Nanobody variants against Pseudomonas acyl carrier protein

The target is acyl carrier protein from Pseudomonas: MNRNEIQQHVFNTIGRILVDKSEIHEDSSFKDLMLDEDDVNELFKQLQDDYGFEFPAAVKLRAVEKPEELILPMLVDLILMLKKDQPKRSGEKTEGTSKE

The starting nanobody, numbered sequentially along its chain, is: QVQLVESGGGLVQAGGSLRLSCAASGRGFRIDPMGWFRQAPGKERDIVAAINWETGTTYYADSVKGRFTISRDNAKNTVYLQMNSLKPEDTAVYYCNAVVQYPGEEDLDSSWGQGTQVTVSS

Folding the sequences together gives this model.
């Protein structure tokens, strides 16, 4: 998973939540997105589920209380730093023979 | 094979300062972003500060804003955390994190240091 793929996934996730998508730019702040608290919570829940980690509570609080101080590149950076490697789907663990 | 080597931790009195360093050793990779997390006893690892390597854009946890400064040296693949006005609640193991890309690979890997203890006495 590279940075561009994560950035695009974040944009797509926001686009599914928002009614008006005209304000989504690569350097938008959460203030620019005009998400209400329920939308912010939904966004973080979806990203946490997708990448297998929990954002720090202070990050989520900033998105609600100081949305101008959280921009999308920061969110992407945080995902890159915190995402967990997902095991491959569909059981290719096959001959995981020699490692035991 | 990137290795993150942390230094600069220690014991300091409240109000004091420390400077942490983290160098990404090895060759043939790119870094973006890099930063610092901390874990106090019985707590989850939490972000302290991060820096976007390409742009220099920084993130700080609210609890450290105005007291801590993250900076980078691109030539040395090194990040620094200047910690001023330290408080007992800053006591934790501080971990360096770097997101690393090797040439010819699209996937980015997150790498962690082993941690350096910072203890702030009252």
């Amino acid at each position: 998973m590279n940075r561009n793929e994560i950035q695009q996934h974040v944009f797509n996730t926001i686009g599914r939540i928002l009614v008006d998508k005209s304000e989504i730019h690569e350097d938008s702040s959460f203030k620019d997105l005009m998400l209400d608290e329920d939308d912010v919570n939904e966004l973080f829940k979806q990203l946490q589920d997708d990448y297998g980690f929990e954002f720090p509570a202070a990050v989520k609080l900033r998105a609600v209380e100081k949305p101008e101080e959280l921009i999308l590149p920061m969110l992407v950076d945080l995902i890159l730093m915190l995402k967990k490697d997902q095991p491959k789907r569909s059981g290719e663990k096959t001959e995981g023979t020699s490692k035991e | 094979q990137v290795q993150l080597v942390e230094s600069g931790g220690g014991l300091v009195q409240a109000g004091g300062s420390l400077r942490l360093s983290c160098a990404a050793s090895g060759r043939g990779f790119r870094i973006d972003p890099m930063g610092w997390f901390r874990q106090a006893p019985g707590k989850e690892r939490d972000i302290v500060a991060a820096i976007n390597w390409e742009t220099g854009t920084t993130y700080y946890a609210d609890s450290v804003k105005g007291r801590f400064t993250i900076s980078r040296d691109n030539a040395k693949n090194t990040v620094y955390l200047q910690m001023n006005s330290l408080k007992p609640e800053d006591t934790a193991v501080y971990y360096c994190n770097a997101v690393v890309q090797y040439p010819g690979e699209e996937d980015l890997d997150s790498s962690w240091g082993q941690g350096t203890q910072v203890t702030v006495s009252s």

All structures and binding effects are computational predictions, not experimental measurements.

The first variant mutates the nanobody's CDR3, Val99Phe, and is far less likely to bind than the starting reference, by the model. Val99 rests against target Leu80 and Met81, whereas the variant cannot be placed reliably. The aromatic ring is probably too large for this space.

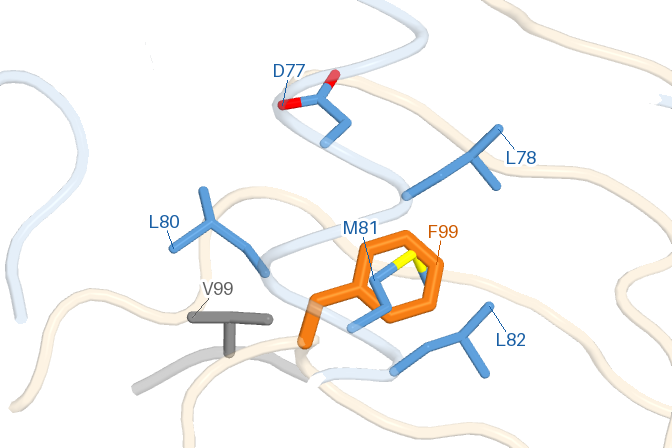
Val99Phe overlaid on the reference pose near target Leu80 and Met81, with the old side chain gray, the new one orange and target residues blue. Each close-up shows one of several predicted models, with close polar atoms joined by dashes; the discussion ignores those that don't recur across predictions.

Asn52Arg in CDR2 with Ser110Leu in CDR3 has a negative predicted effect. Asn52 hydrogen-bonds to target Asp77, while arginine loses that bond and lies against the similarly charged target Arg3. Leu110 adds contact with target Met81, Lys84 and Asp85, which apparently does not compensate.

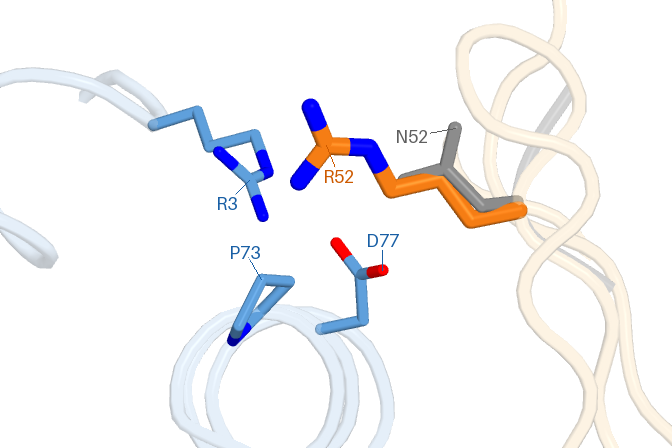
Asn52Arg near target Arg3 and Asp77.

Combining Asn52Lys, Thr58Val and Tyr59Arg in CDR2 with Glu106Leu in CDR3 makes binding much less likely, by the model. No dependable complex emerges. The mutations replace the partners of target Asp77 and Val59 and add positive charge near target Arg3 and Arg62, but their effects cannot be separated.

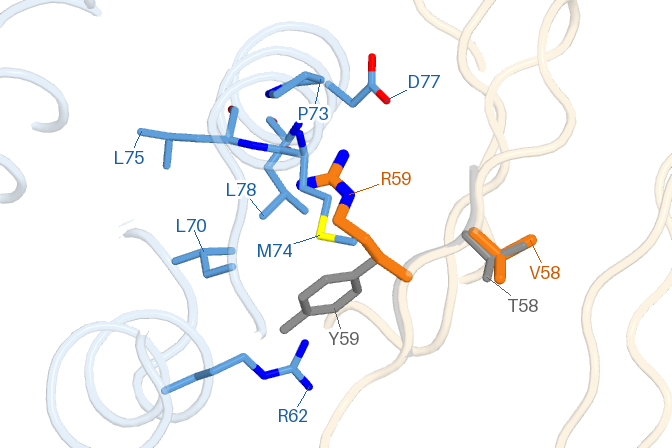
Tyr59Arg and Thr58Val overlaid on the reference pose near target Arg62 and Met74.

For Val99Ser with Asp107Glu, both in CDR3, the predicted effect is positive. Ser99 keeps contact with target Leu80 but not Met81, and Glu107 preserves the hydrogen bond to the backbone of target Met1. Nanobody Asn97 gains a hydrogen bond to the target Met81 backbone, perhaps because serine leaves more room, and nanobody Asp62 gains a salt bridge with target Lys66. This variant becomes the reference.

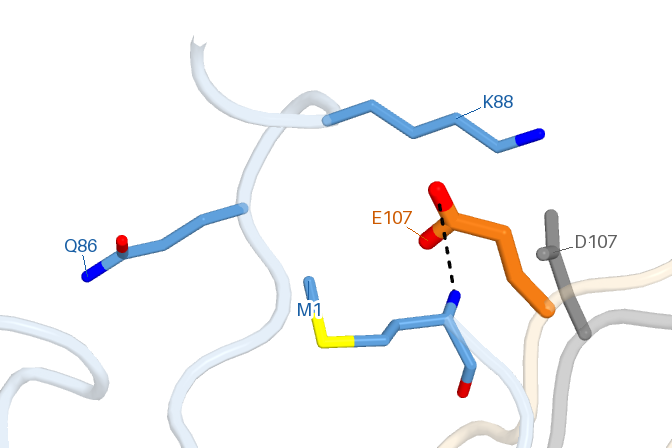
Asp107Glu near target Met1 and Lys88.

Thr57Asn and Tyr59Asn in CDR2 together have a strongly negative predicted effect. In the reference, Thr57 lies against target Pro73, and Tyr59 against target Val59, Arg62 and Met74. The variant finds no reliable position, possibly because asparagines cover this largely nonpolar patch poorly.

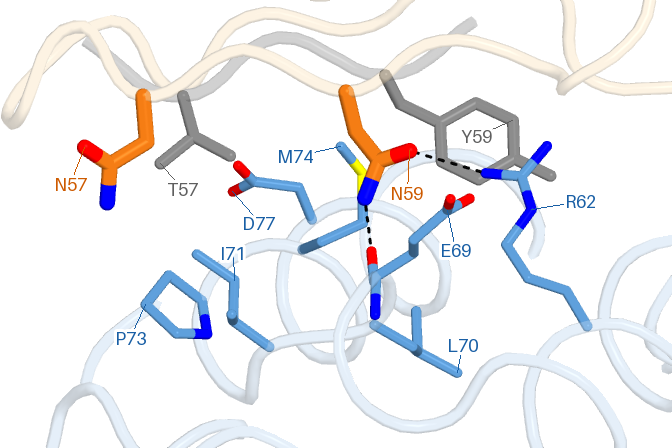
Tyr59Asn and Thr57Asn near target Arg62, Pro73 and Met74.

Glu106Ser in CDR3 leaves predicted binding essentially unchanged, and the reference is retained. Glutamate only grazes target Met1 and Asn2, and serine only Asn2, suggesting that this side chain contributes little.

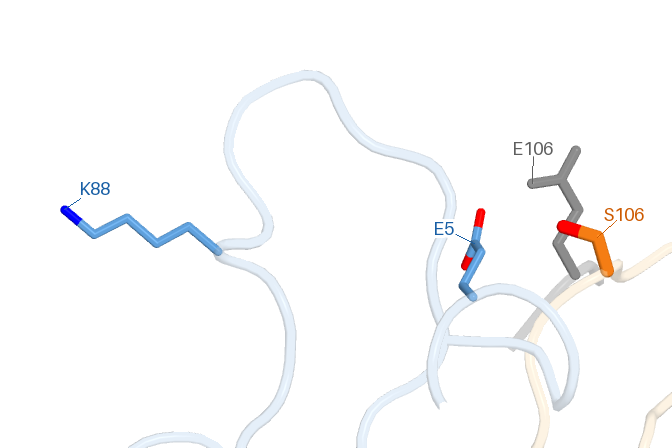
Glu106Ser near target Glu5 and Lys88.

With Pro33Arg in CDR1 and Asn52Glu in CDR2, the nanobody is far less likely to bind, by the model, and its placement is uncertain. Pro33 sits against target Asp77, Leu80 and Met81, where arginine may not fit. Glu52 would also put a negative charge beside target Asp77, in place of a hydrogen-bond donor.

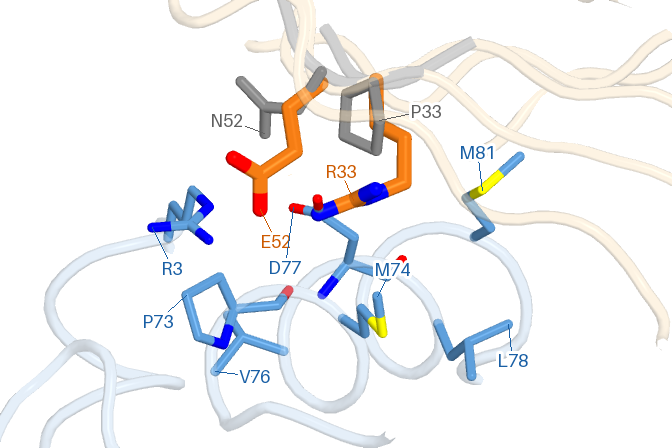
Pro33Arg and Asn52Glu overlaid on the reference pose near target Asp77 and Met81.

The predicted effect of Pro33Ile and Gly35Asn in CDR1, with Ser99Ile and Leu108Val in CDR3, is strongly negative. No trustworthy pose results. The first three mutations add bulk around target Leu80 and Met81, and the fourth shortens a side chain touching target Asn2 and Leu80. Crowding is a plausible cause.

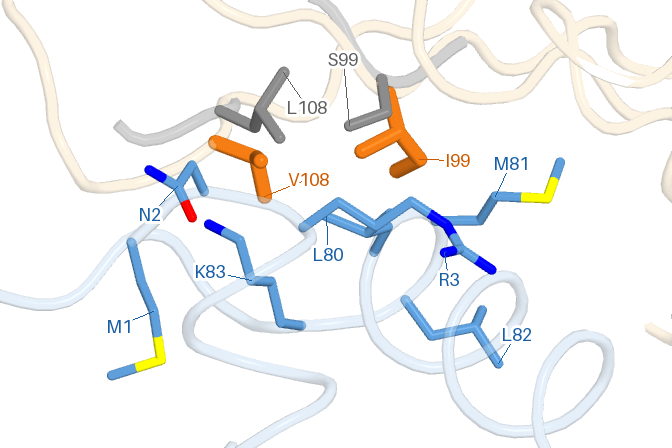
Leu108Val and Ser99Ile overlaid on the reference pose near target Met1, Leu80 and Met81.

Glu107Asp restores the original CDR3 residue and makes binding more likely, by the model. The shorter side chain retains the hydrogen bond to the target Met1 backbone, settles against that residue and forms a salt bridge with target Lys88, despite lying near target Glu5. Nanobody Ser99 now hydrogen-bonds to the target Leu80 backbone. This becomes the reference, and since it differs from the start only by Val99Ser, that mutation accounts for the predicted gain so far.

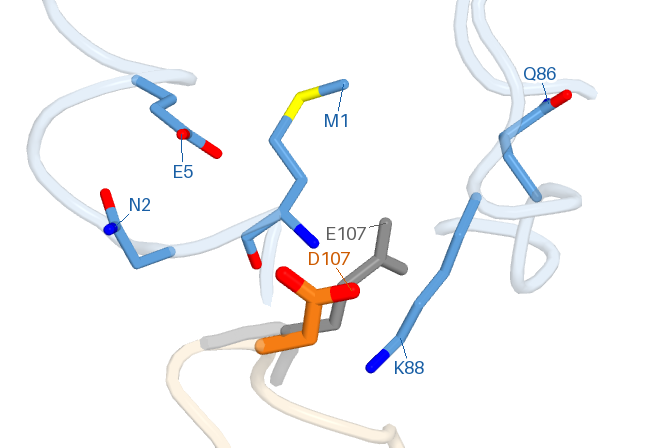
Glu107Asp near target Met1, Glu5 and Lys88.

Tyr59Asp in CDR2 has a large negative predicted effect. Like tyrosine, aspartate touches target Met74, and it turns the contact with target Arg62 into a salt bridge. However, nanobody Asp62 loses its own bridge to that arginine, and nanobody Ser99 loses its hydrogen bond to target Leu80. In this background, the new charge pair seems only to displace an existing one.

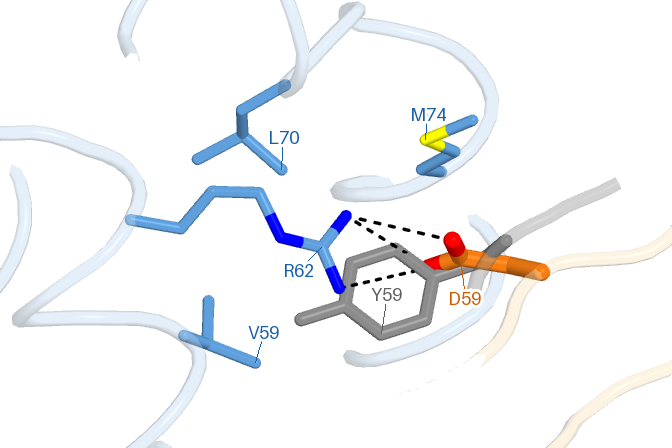
Tyr59Asp near target Arg62 and Met74.

By the model, Gly35Leu in CDR1 is much less likely to bind. Glycine makes only marginal contact with target Met81, yet leucine leaves no credible complex. The absence of a side chain here probably makes room for the methionine.

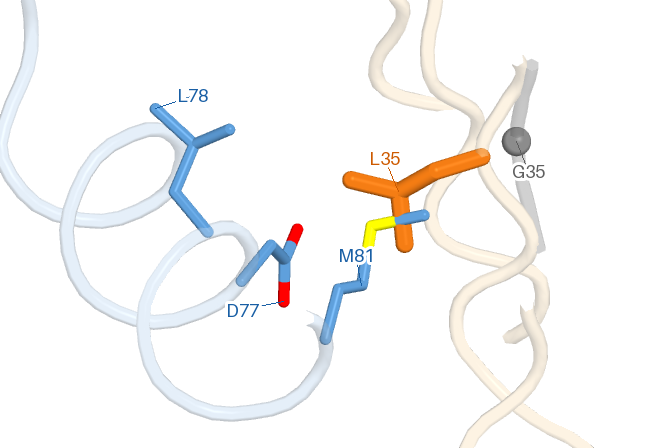
Gly35Leu overlaid on the reference pose near target Leu78 and Met81.

For Tyr59Arg alone, the predicted effect is strongly negative. The tyrosine's contacts with target Arg62 and Met74 give way to an unresolved pose, plausibly because the two arginines repel.

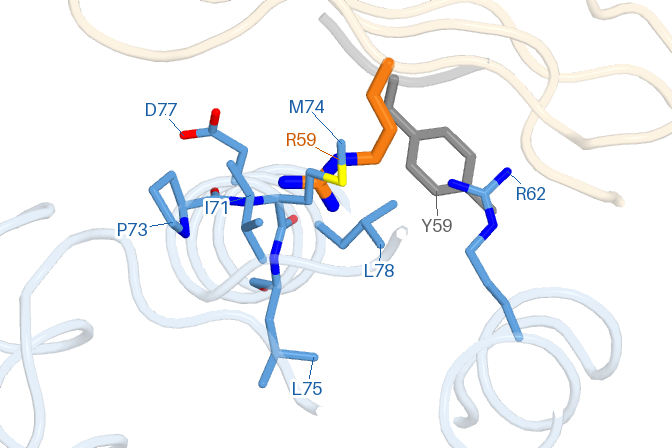
Tyr59Arg overlaid on the reference pose near target Arg62 and Met74.

Asn97Asp with Leu108Val, both in CDR3, makes binding far less likely, by the model, and the pose shifts. Asp97 still touches target Met81 but lacks the amide group to donate a hydrogen bond to its backbone. Val108 keeps the backbone pairing with target Met1 while losing contact with target Arg3 and a hydrogen bond to target Lys83. Either mutation could be responsible.

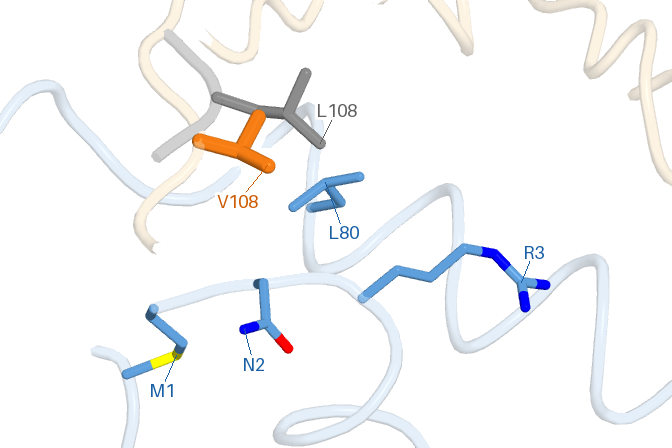
Leu108Val near target Met1, Arg3 and Leu80.

Asn52Lys on its own has a strongly negative predicted effect. Lysine exchanges the hydrogen bond to target Asp77 for a salt bridge, but also approaches target Arg3, and nanobody Ser99 loses its bond to the target Leu80 backbone. As with arginine at this position, repulsion from Arg3 may outweigh any benefit.

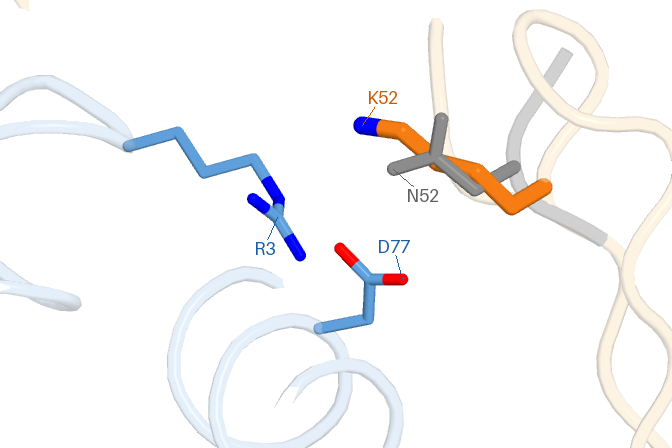
Asn52Lys near target Arg3 and Asp77.

A variant carrying Pro33Ala in CDR1, Thr55Ser in CDR2, and Ser99Val and Asp109Tyr in CDR3 is much less likely to bind, by the model. Ala33 reaches target Asp77 but no longer Leu80 or Met81. Val99 touches those two residues but cannot form serine's hydrogen bond. Neither Ser55 nor Tyr109 holds a steady contact, whereas Asp109 lay against target Asp85. Weaker engagement of the central target helix is a likely explanation.

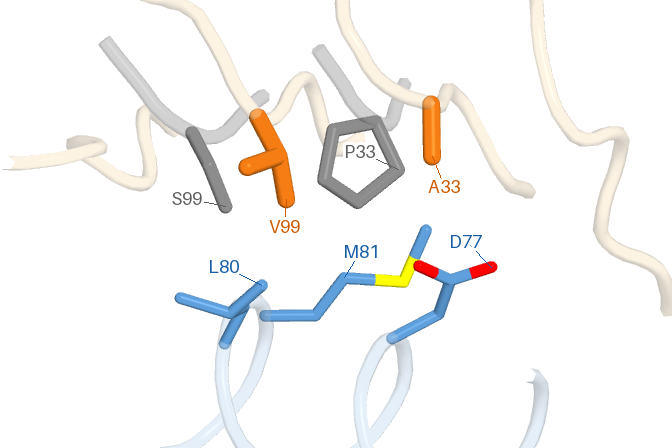
Pro33Ala and Ser99Val near target Asp77, Leu80 and Met81.

Pro33Val and Met34Ser in CDR1, combined with Tyr59Asp and Asp109Tyr, have a positive predicted effect. Val33 retains contact with target Asp77 and Met81, and Ser34, like methionine, only brushes Met81. Asp59 forms a salt bridge with target Arg62. Tyr109 removes a like-charge pairing with target Asp85 and lies against both Asp85 and Lys88. Nanobody Asp32 gains a salt bridge with target Arg3, and nanobody Asp46 hydrogen-bonds to the backbone of target Ala57 and Ala58, although nanobody Asn52 loses its bond to target Asp77. Because Tyr59Asp alone was unfavorable, the gain appears to depend on the combination, which becomes the reference.

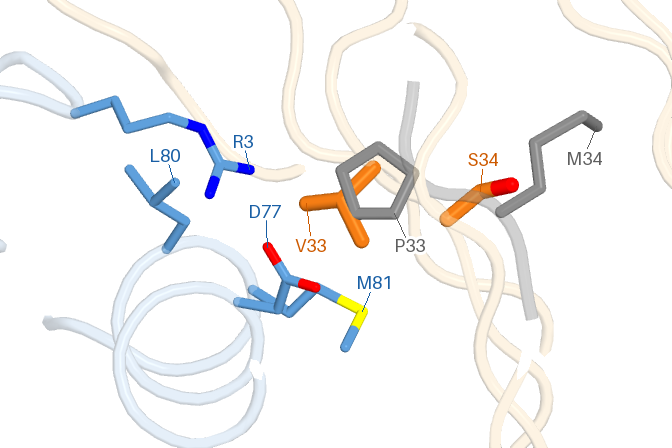
Pro33Val and Met34Ser near target Asp77 and Met81.

Ala50Lys in CDR2 makes binding far less likely, by the model. Alanine sits at the edge of target Met81, and the lysine variant cannot be positioned with confidence. A long, charged side chain probably suits this confined, nonpolar site poorly.

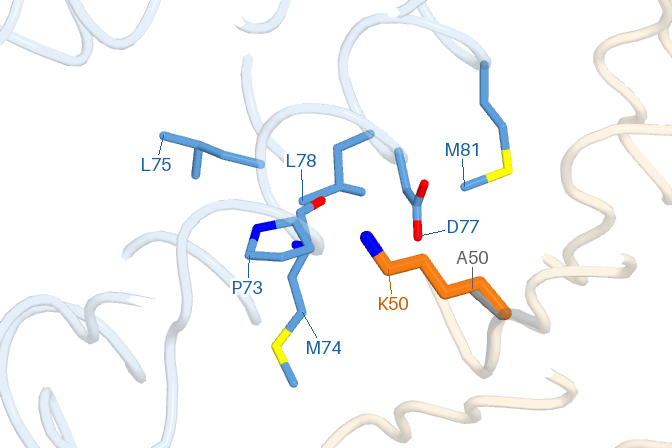
Ala50Lys overlaid on the reference pose near target Leu78 and Met81.

Asp59Thr in CDR2, with Ser99Gln, Tyr109Trp and Ser110Phe in CDR3, has a large negative predicted effect and yields no reliable complex. Thr59 cannot form the salt bridge with target Arg62, and Trp109 adds bulk near target Asp85. Larger residues also replace the serines that hydrogen-bond to the backbone of target Leu80 and Met81, possibly preventing close approach.

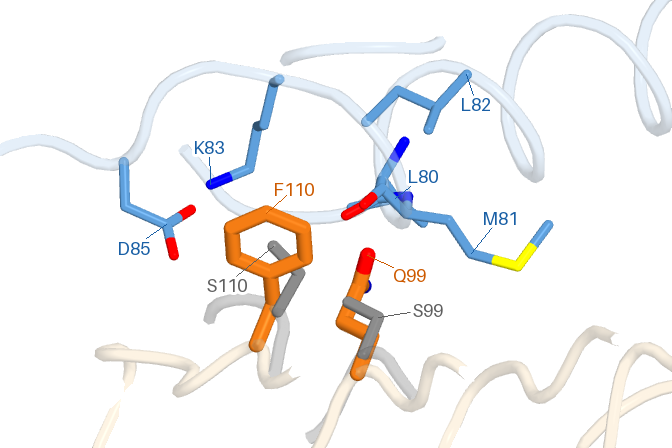
Ser110Phe and Ser99Gln overlaid on the reference pose near target Leu80, Met81 and Asp85.

With Asp32Thr and Ser34Arg in CDR1 and Tyr102Gly and Asp107Leu in CDR3, the nanobody is much less likely to bind, by the model, and has no well-defined pose. Tyr102 had no steady contact, but the two aspartates formed salt bridges with target Arg3 and Arg89, respectively. Their removal may explain the result, as may the bulk of Arg34 near target Met81.

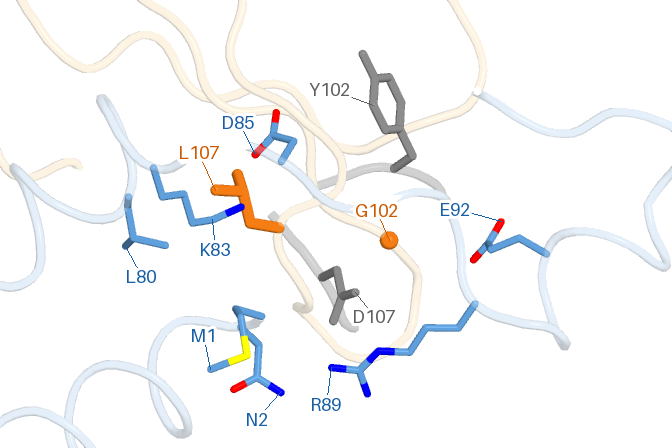
Asp107Leu and Tyr102Gly overlaid on the reference pose near target Met1 and Arg89.

The best design carries Pro33Val, Met34Ser, Tyr59Asp, Val99Ser and Asp109Tyr. By the model, it is far more likely to bind than the start, and its interface is predicted with confidence. Its sequence is: QVQLVESGGGLVQAGGSLRLSCAASGRGFRIDVSGWFRQAPGKERDIVAAINWETGTTDYADSVKGRFTISRDNAKNTVYLQMNSLKPEDTAVYYCNASVQYPGEEDLYSSWGQGTQVTVSS

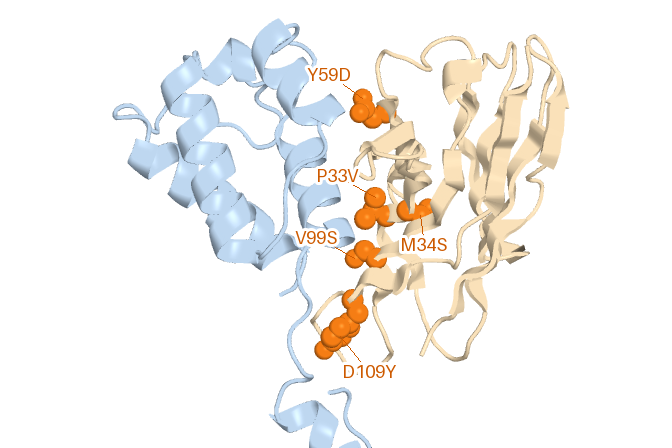
The final complex, with the target pale blue, the nanobody pale orange and side chains that differ from the start as orange spheres.

The predictions favor a close fit around target Leu80, Met81 and Leu82. Nanobody Val33, Phe37 and Trp112 provide nonpolar contact, while the compact polar residues Asn97, Ser99 and Ser110 hydrogen-bond to the target backbone. Nanobody positions 35 and 50 are best left small. Leu108 in CDR3 pairs with the backbone of target Met1, and framework Asp46 engages the backbone of target Ala57 and Ala58.

Around this core, the predictions favor acidic residues facing the target's basic ones: nanobody Asp32 with target Arg3, Asp62 with Lys66, Glu105 with Lys88, and Asp107 with Arg89 or Lys88. Nanobody Asp59 and Tyr109 are supported only as part of their combination. The predictions disfavor bulk at nanobody positions 35, 50 and 99 and positive charge at 52 or 59, even where a new salt bridge can form.